The binder, a nanobody, covers a mixed surface on an MPN domain-containing protein from Chloroflexota: the side of one helix, hydrophobic residues on nearby strands, and a second helix that runs into a loop carrying a tryptophan and an aspartate. All structures and outcomes here are computed, so real binding may differ.

Target sequence: MKISRRELLLIKQHAEFETPNECCGILGGKNNQVKNVYQIDNVVASPTRYLMDPEQQLKATLDLENRGLEIIGFYHSHTNSEAYPSSTDVRMAVQSGWLDILYILISVKDSEVKAYKIESNGEIIEQDVIICDD

Starting nanobody: QVQLVESGGGLVRPGGSLRLSCAASGSISSFLFMGWYRQAPGKQRELVARISIGGSTKYADSVKGRFTISRDNAKNAVYLQMNSLKPEDTAVYYCNAFRLIYGPLDYWGQGTQVTVSS

Predicted complex (target, then binder):
């Protein structure tokens, strides 16, 4: 995944601002390069779970389409654990139809951002996060 | 609770066509995404095609140019037109629908068998 320094900062700042709750959002772009960050409210307001606000998901989806972009990945934060998918994260990914996108984890504790693919069998494969400033 | 029921599967010769239908028991107008997935014996489930609420589509590389997904909100249905079928397309095809991108997300159909053989 290619992401600019500014976009990376936006998601890290979002995660810090929402602490102690998990934050979440959508990364839009083309050819594995992030072009737009959609910060989305976590409607469950929890330090260990997230659920994206439905109206904001709709608006983000329509905005992506209007810009000719696709969903590259979903991000969420872990407030007190590492940047690695939890068993709940893996179960939700496997049960969903979202097997063709990246899952981006932000660890507030460790100040880390990592990207993963989650296979239909539950296998977790780390993906490179490449900083590109245009 | 919305239920999804697939139909239109069957046995077809290579080069043939089938149209899969997915009928919803309720309104699909609020679903952000609907899609078709397939699973062959001994293989992982894979995306075939997905369509957004705004009409944008995504296809697996193996089906591009041969398959077309469409959505009819008035009929509460999603379709998969499958042309130029190959033996490799043999699988159970599942309909899927999402109201939200994460959370209590998914409705799945029970599947319809597609068999492509001489």
């Amino acid at each position: 995944m290619k992401i600019s320094r500014r976009e990376l900062l936006l998601i890290k700042q979002h995660a810090e601002f929402e602490t102690p709750n998990e934050c979440c959002g959508i990364l839009g772009g083309k050819n594995n390069q992030v072009k737009n960050v959609y910060q989305i409210d976590n409607v469950v307001a929890s330090p260990t779970r997230y659920l994206m606000d439905p109206e904001q998901q709709l608006k983000a989806t329509l905005d992506l389409e209007n810009r000719g972009l696709e969903i590259i990945g979903f991000y969420h934060s872990h407030t007190n654990s590492e940047a690695y998918p939890s068993s709940t994260d893996v179960r939700m990914a496997v049960q969903s139809g979202w097997l063709d996108i990246l899952y981006i984890l932000i660890s507030v504790k460790d100040s880390e951002v990592k990207a993963y693919k989650i296979e239909s069998n539950g296998e977790i494969i780390e993906q490179d996060v490449i900083i590109c400033d245009d | 609770q919305v239920q999804l029921v697939e139909s239109g599967g069957g046995l077809v010769r290579p080069g043939g066509s089938l149209r899969l239908s997915c009928a919803a028991s309720g309104s699909i107008s609020s679903f952000l995404f609907m899609g078709w997935y397939r699973q062959a014996p001994g293989k992982q489930r894979e995306l075939v095609a997905r369509i957004s609420i705004g009409g944008s589509t995504k296809y697996a590389d193996s089906v591009k140019g041969r398959f077309t997904i469409s959505r009819d909100n008035a009929k509460n249905a999603v379709y998969l037109q499958m042309n130029s079928l190959k033996p490799e397309d043999t699988a159970v095809y599942y309909c899927n629908a999402f109201r939200l991108i994460y959370g209590p997300l998914d409705y799945w159909g029970q599947g319809t068998q597609v068999t492509v053989s001489s």

Residues are numbered sequentially along each chain, without an antibody numbering scheme.

## Phe98 to Gln

The Phe98 to Gln variant shows much better predicted binding than the starting design. In the binder's CDR3, Phe98 lies against the target's Ser96, Gly97 and Trp98. Glutamine still packs on that tryptophan and adds hydrogen bonds to it and to the Ser96 backbone, probably satisfying polar groups that a phenyl ring cannot. This variant becomes the running best.

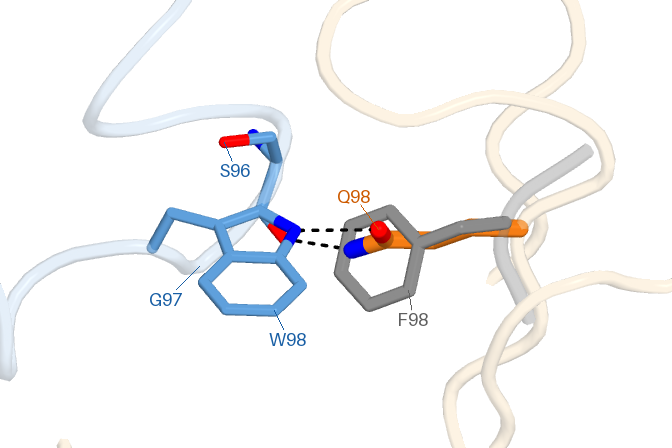
Phe98 to Gln, with the old side chain in gray, the new one in orange, and the target's Ser96, Gly97 and Trp98 in blue. These views use one predicted model apiece and draw its polar contacts as dashes; the description keeps to bonds found in a majority of the models.

## Tyr102 to Asn

With Tyr102 to Asn, predicted binding moves neither up nor down. This CDR3 tyrosine packs against the target's Tyr50, Phe74, Met92, Ser96 and Tyr103, and hydrogen bonds to the last. Asparagine trades all that for a hydrogen bond to Ser96, which may offset the loss. Tyrosine stays.

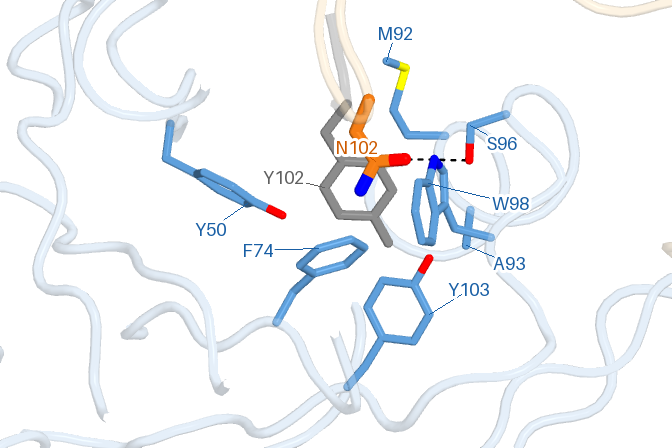
Tyr102 to Asn among the target's Tyr50, Phe74, Met92, Ser96 and Tyr103.

## Tyr102 to Phe

The Tyr102 to Phe variant is predicted to bind more tightly than the running best. Removing the hydroxyl costs the hydrogen bond to the target's Tyr103, but the ring keeps its packing partners and adds Met52 and Trp98. This largely hydrophobic pocket seems to suit a nonpolar ring, and Phe102 is carried forward.

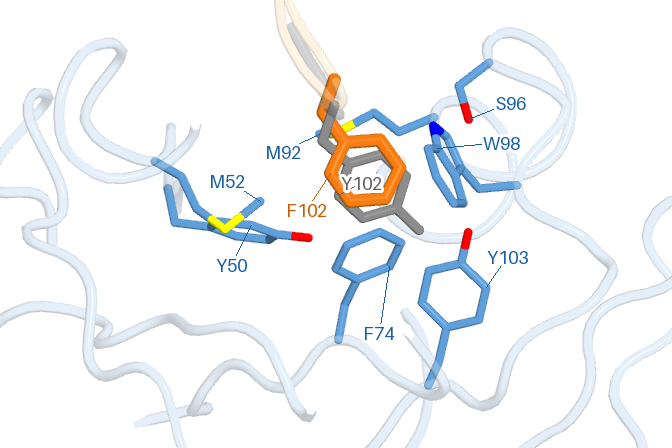
Tyr102 to Phe among the target's Tyr50, Met52, Phe74, Trp98 and Tyr103.

## Arg50 to Asp

Arg50 to Asp seems to hurt modelled binding badly. The CDR2 arginine packs on the target's Trp98 and forms a salt bridge with its Asp100. With aspartate, no reliable binding arrangement emerges, plausibly because like charges now face each other. Arginine stays.

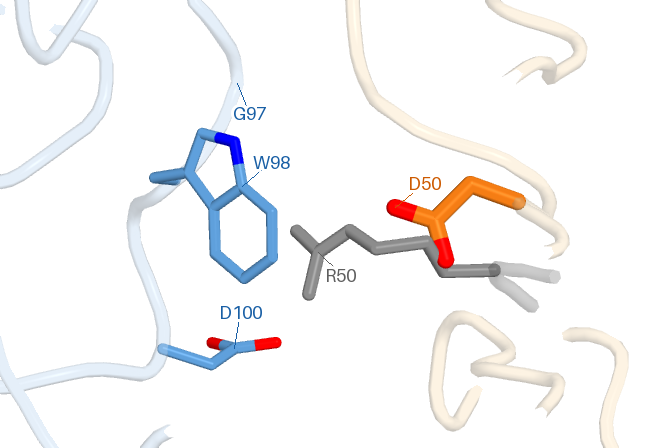
Arg50 to Asp beside the target's Gly97, Trp98 and Asp100.

## Ile101 to Leu

The Ile101 to Leu variant should bind far less tightly than the running best. In CDR3, isoleucine packs against the target's Met52, Gln57, Phe74 and Trp98, and its backbone hydrogen bonds to Gln57. Leucine keeps these and also reaches Ile26 and Ile71, while the binder's Phe102 loses touch with Trp98. Different branching may disturb the fit, though the contacts hardly explain so large a drop. Isoleucine stays.

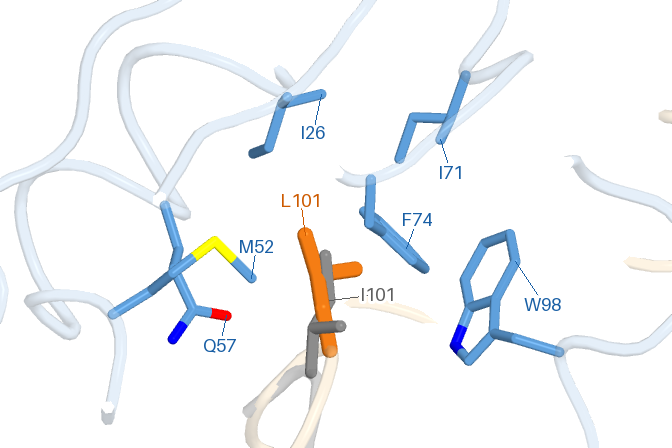
Ile101 to Leu among the target's Ile26, Met52, Gln57, Ile71, Phe74 and Trp98.

## Phe102 to Thr

Under Phe102 to Thr, predicted affinity falls steeply. Threonine only grazes the target's Tyr50, Leu51, Met52 and Gln57, leaving the ring's pocket largely empty. It also lacks the hydrogen bond to Ser96 that asparagine makes, which may be why these two small residues fare differently. Phenylalanine stays.

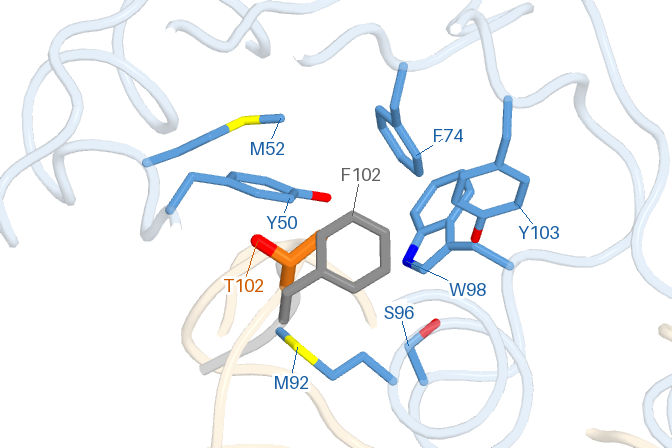
Phe102 to Thr among the target's Tyr50, Met52, Phe74, Met92 and Trp98.

## Gln98 to Val

The Gln98 to Val variant shows poorer predicted binding. Valine still touches the target's Trp98 but loses glutamine's hydrogen bonds to that residue and the Ser96 backbone. Together with the original phenylalanine, it suggests that packing alone is second best here. Glutamine stays.

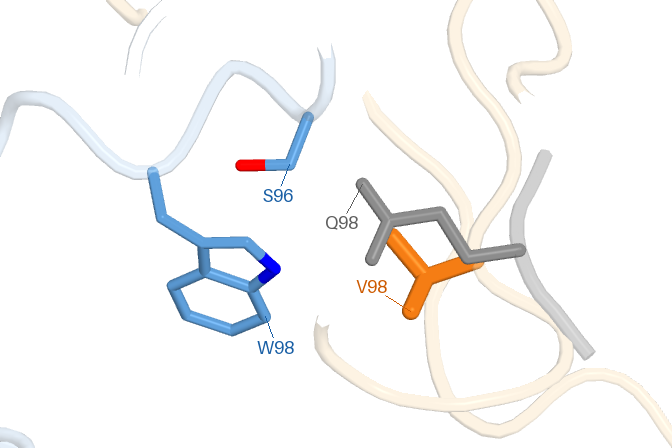
Gln98 to Val beside the target's Ser96 and Trp98.

## Ile101 to Val

For Ile101 to Val, predicted binding heads downward. One carbon smaller, valine loses the target's Met52, although it picks up Ile26 and Ile71. The binder's Gln98 also loses its hydrogen bond to the target's Ser96. Valine branches as isoleucine does, which may be why it costs less than leucine. Isoleucine stays.

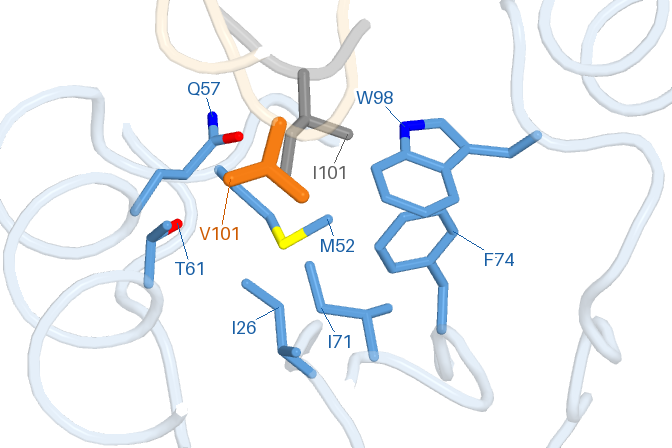
Ile101 to Val among the target's Ile26, Met52, Gln57, Phe74 and Trp98.

## Ser52 to Trp

The Ser52 to Trp variant is expected to bind far less tightly than the running best. This CDR2 serine hydrogen bonds to Glu65 on the target's helix. Tryptophan yields no dependable model of the complex, perhaps because its bulk cannot fit so close to the helix. Serine stays.

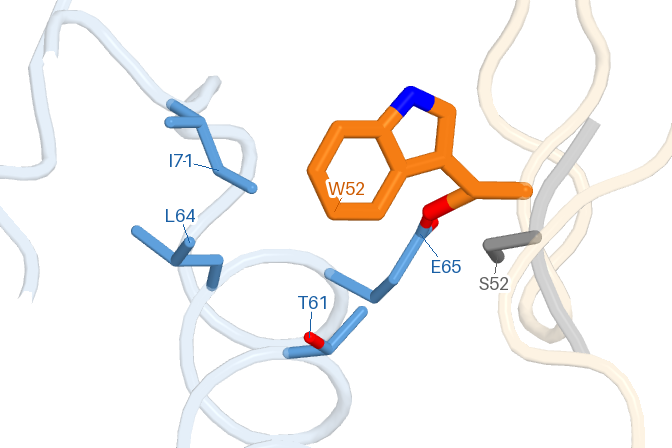
Ser52 to Trp near the target's Thr61, Leu64, Glu65 and Ile71.

## Arg50 to Tyr

Arg50 to Tyr appears to do serious harm to predicted binding. Tyrosine preserves the packing on the target's Trp98 but loses the salt bridge to its Asp100, and the binder's Leu47 loses contact with that aspartate too. Since neutral and acidic replacements both fare badly, the positive charge probably matters. Arginine stays.

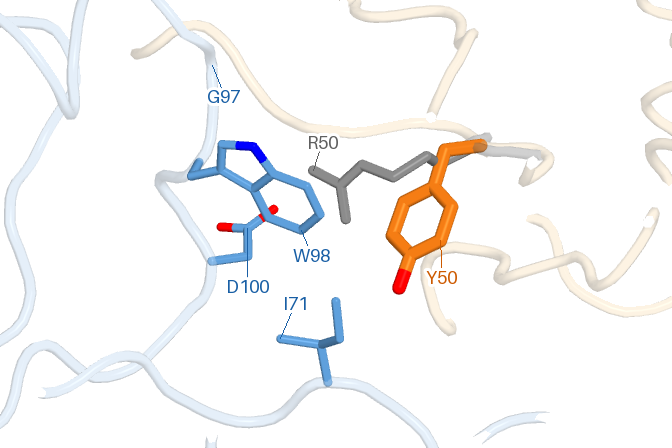
Arg50 to Tyr near the target's Ile71, Gly97, Trp98 and Asp100.

## Ile101 to Trp

The Ile101 to Trp variant should bind much more weakly than the running best. No convincing complex is predicted. The space isoleucine occupies between the target's Met52, Gln57, Phe74 and Trp98 is probably too tight for a double ring. Isoleucine stays.

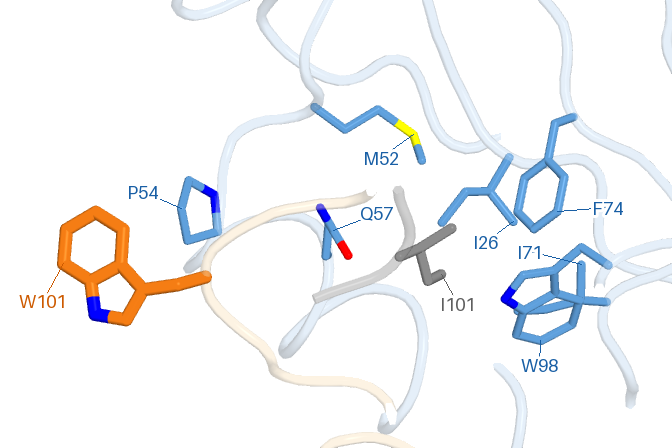
Ile101 to Trp, laid onto the earlier design's pose, among the target's Met52, Gln57, Phe74 and Trp98.

## Gly54 to Glu

Under Gly54 to Glu, predicted affinity drops sharply. This CDR2 glycine only brushes the target's Leu62 and Glu65, yet with glutamate the binder finds no trustworthy placement. Crowding, repulsion from Glu65 or lost backbone flexibility could each be responsible. Glycine stays.

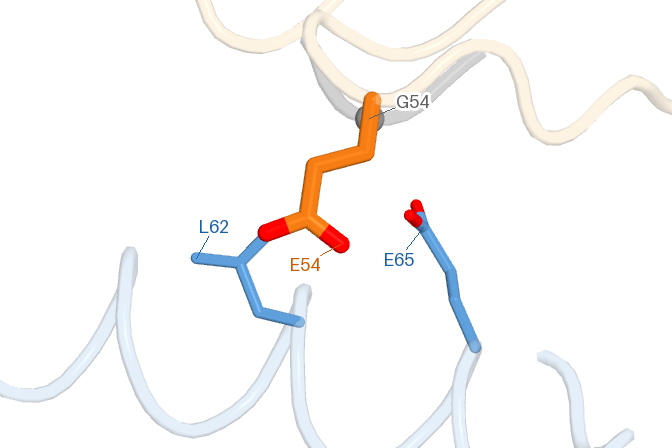
Gly54 to Glu, laid onto the earlier design's pose, near the target's Leu62 and Glu65.

## Ile101 to Phe

The Ile101 to Phe variant shows much poorer predicted binding. The ring retains isoleucine's partners and adds the target's Ile26 and Ile71, but elsewhere the binder's Lys58 loses a salt bridge to Glu70 and its Arg45 a backbone hydrogen bond to Ser120. Fitting the ring may strain the wider interface. Isoleucine stays.

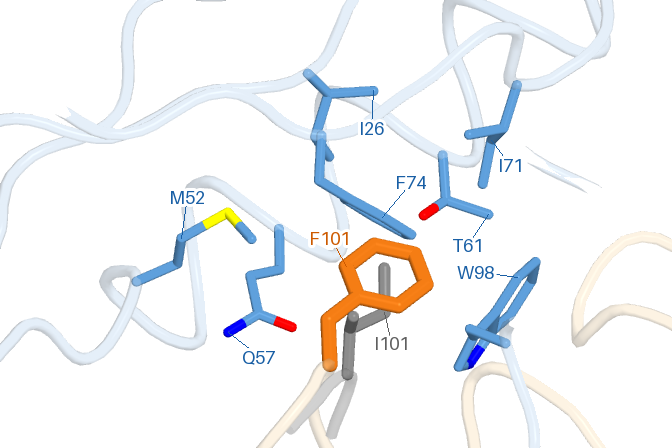
Ile101 to Phe among the target's Ile26, Met52, Gln57, Ile71, Phe74 and Trp98.

## Leu100 to Asp

With Leu100 to Asp, predicted binding moves upward. This CDR3 leucine packs on the target's Pro54 and Gln57, whereas aspartate touches only Pro54. Elsewhere, the binder's Arg50 gains a hydrogen bond to the target's Gly97 backbone, and its Arg45 loses one to Ser120. These changes don't clearly explain the improvement, though a partly exposed position could favor a polar residue. The mutation joins the running best.

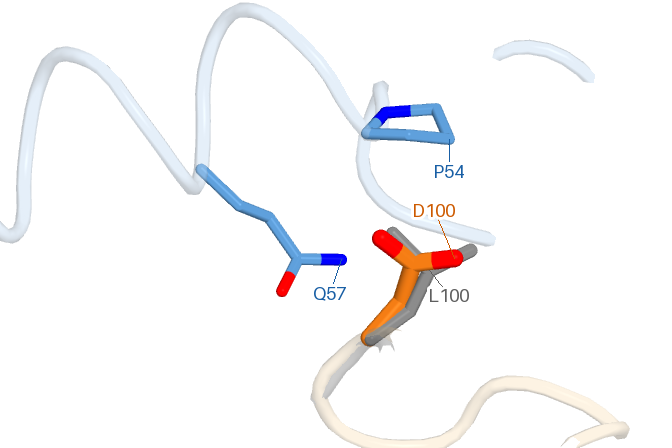
Leu100 to Asp beside the target's Pro54 and Gln57.

## Ile101 to Tyr

The Ile101 to Tyr variant is predicted to bind far less tightly than the running best. Tyrosine gains a hydrogen bond to the target's Thr61 but loses Met52, and the whole binder shifts. In CDR1, Leu32 comes away from the target's Gln57, and Phe33 from Thr61 and Ile71. The ring seems to fit only by displacing its neighbors. Isoleucine stays.

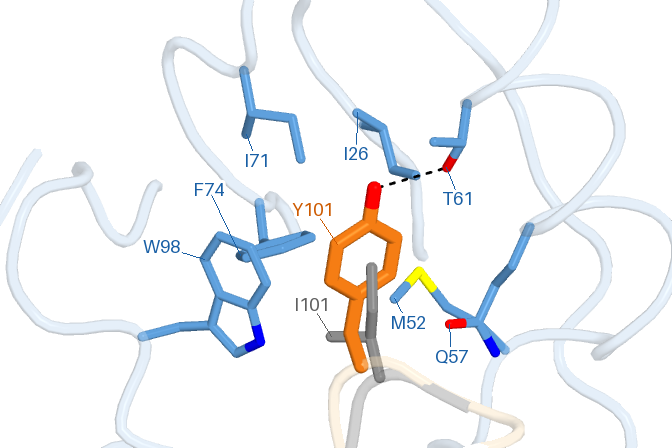
Ile101 to Tyr among the target's Met52, Gln57, Thr61, Ile71 and Trp98.

## Gly103 to Pro

Gly103 to Pro looks very damaging to modelled binding. The CDR3 glycine makes only glancing contact with the target's Leu51, while proline packs on Tyr50, Leu51 and Met92. However, the binder's Gln98 and Ser56 lose their hydrogen bonds to the target's Ser96 and Glu65, respectively. Proline's rigid backbone may reshape the loop at the expense of these bonds. Glycine stays.

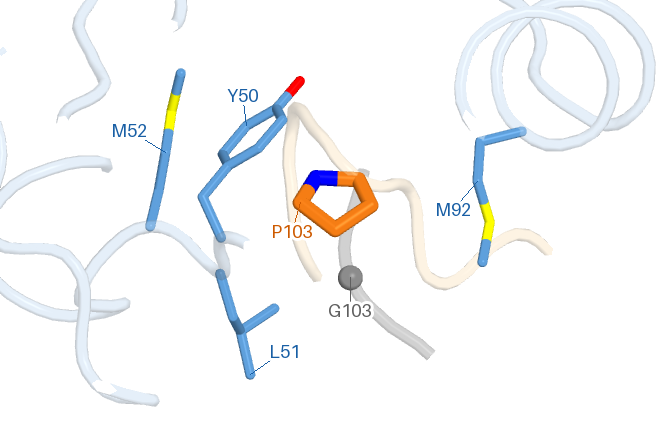
Gly103 to Pro, with the old binder laid onto the new pose, near the target's Tyr50, Leu51, Met52 and Met92.

## What this target wants

The best design overall combines Phe98 to Gln, Tyr102 to Phe and Leu100 to Asp. It has a confidently modelled interface and is predicted to bind far better than the starting nanobody.

Final sequence: QVQLVESGGGLVRPGGSLRLSCAASGSISSFLFMGWYRQAPGKQRELVARISIGGSTKYADSVKGRFTISRDNAKNAVYLQMNSLKPEDTAVYYCNAQRDIFGPLDYWGQGTQVTVSS

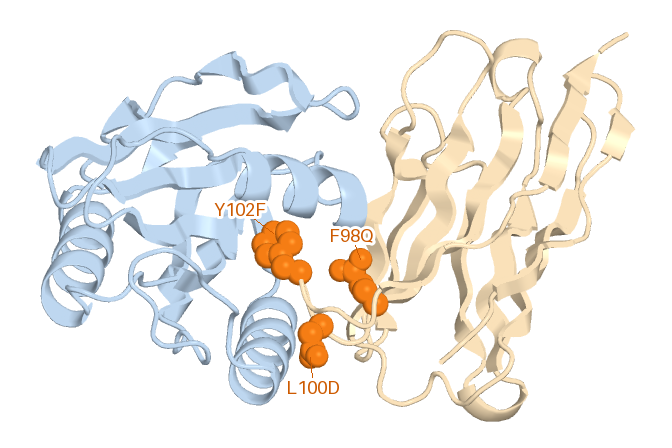
The final complex, with the target in pale blue, the binder in pale orange, and side chains that differ from the start as orange spheres.

The predictions favor a hydrophobic center in CDR3, with isoleucine at binder position 101 and phenylalanine at 102 packing around the target's Met52, Phe74 and Trp98. Around that center they favor polar residues. The binder's Gln98 hydrogen bonds to the target's Ser96 and Trp98, its Arg50 pairs with the target's Asp100, and its small Ser52 reaches Glu65. At binder position 100, aspartate is preferred to leucine.

The predictions argue against removing the positive charge at binder position 50, adding bulk at 52, putting glutamate or proline in place of the glycines at 54 and 103, respectively, or leaving the pocket at 102 empty without a compensating hydrogen bond. At 101, smaller, differently branched and aromatic side chains all fall short of isoleucine, even when they touch more of the target, so shape appears to matter more than extra contact.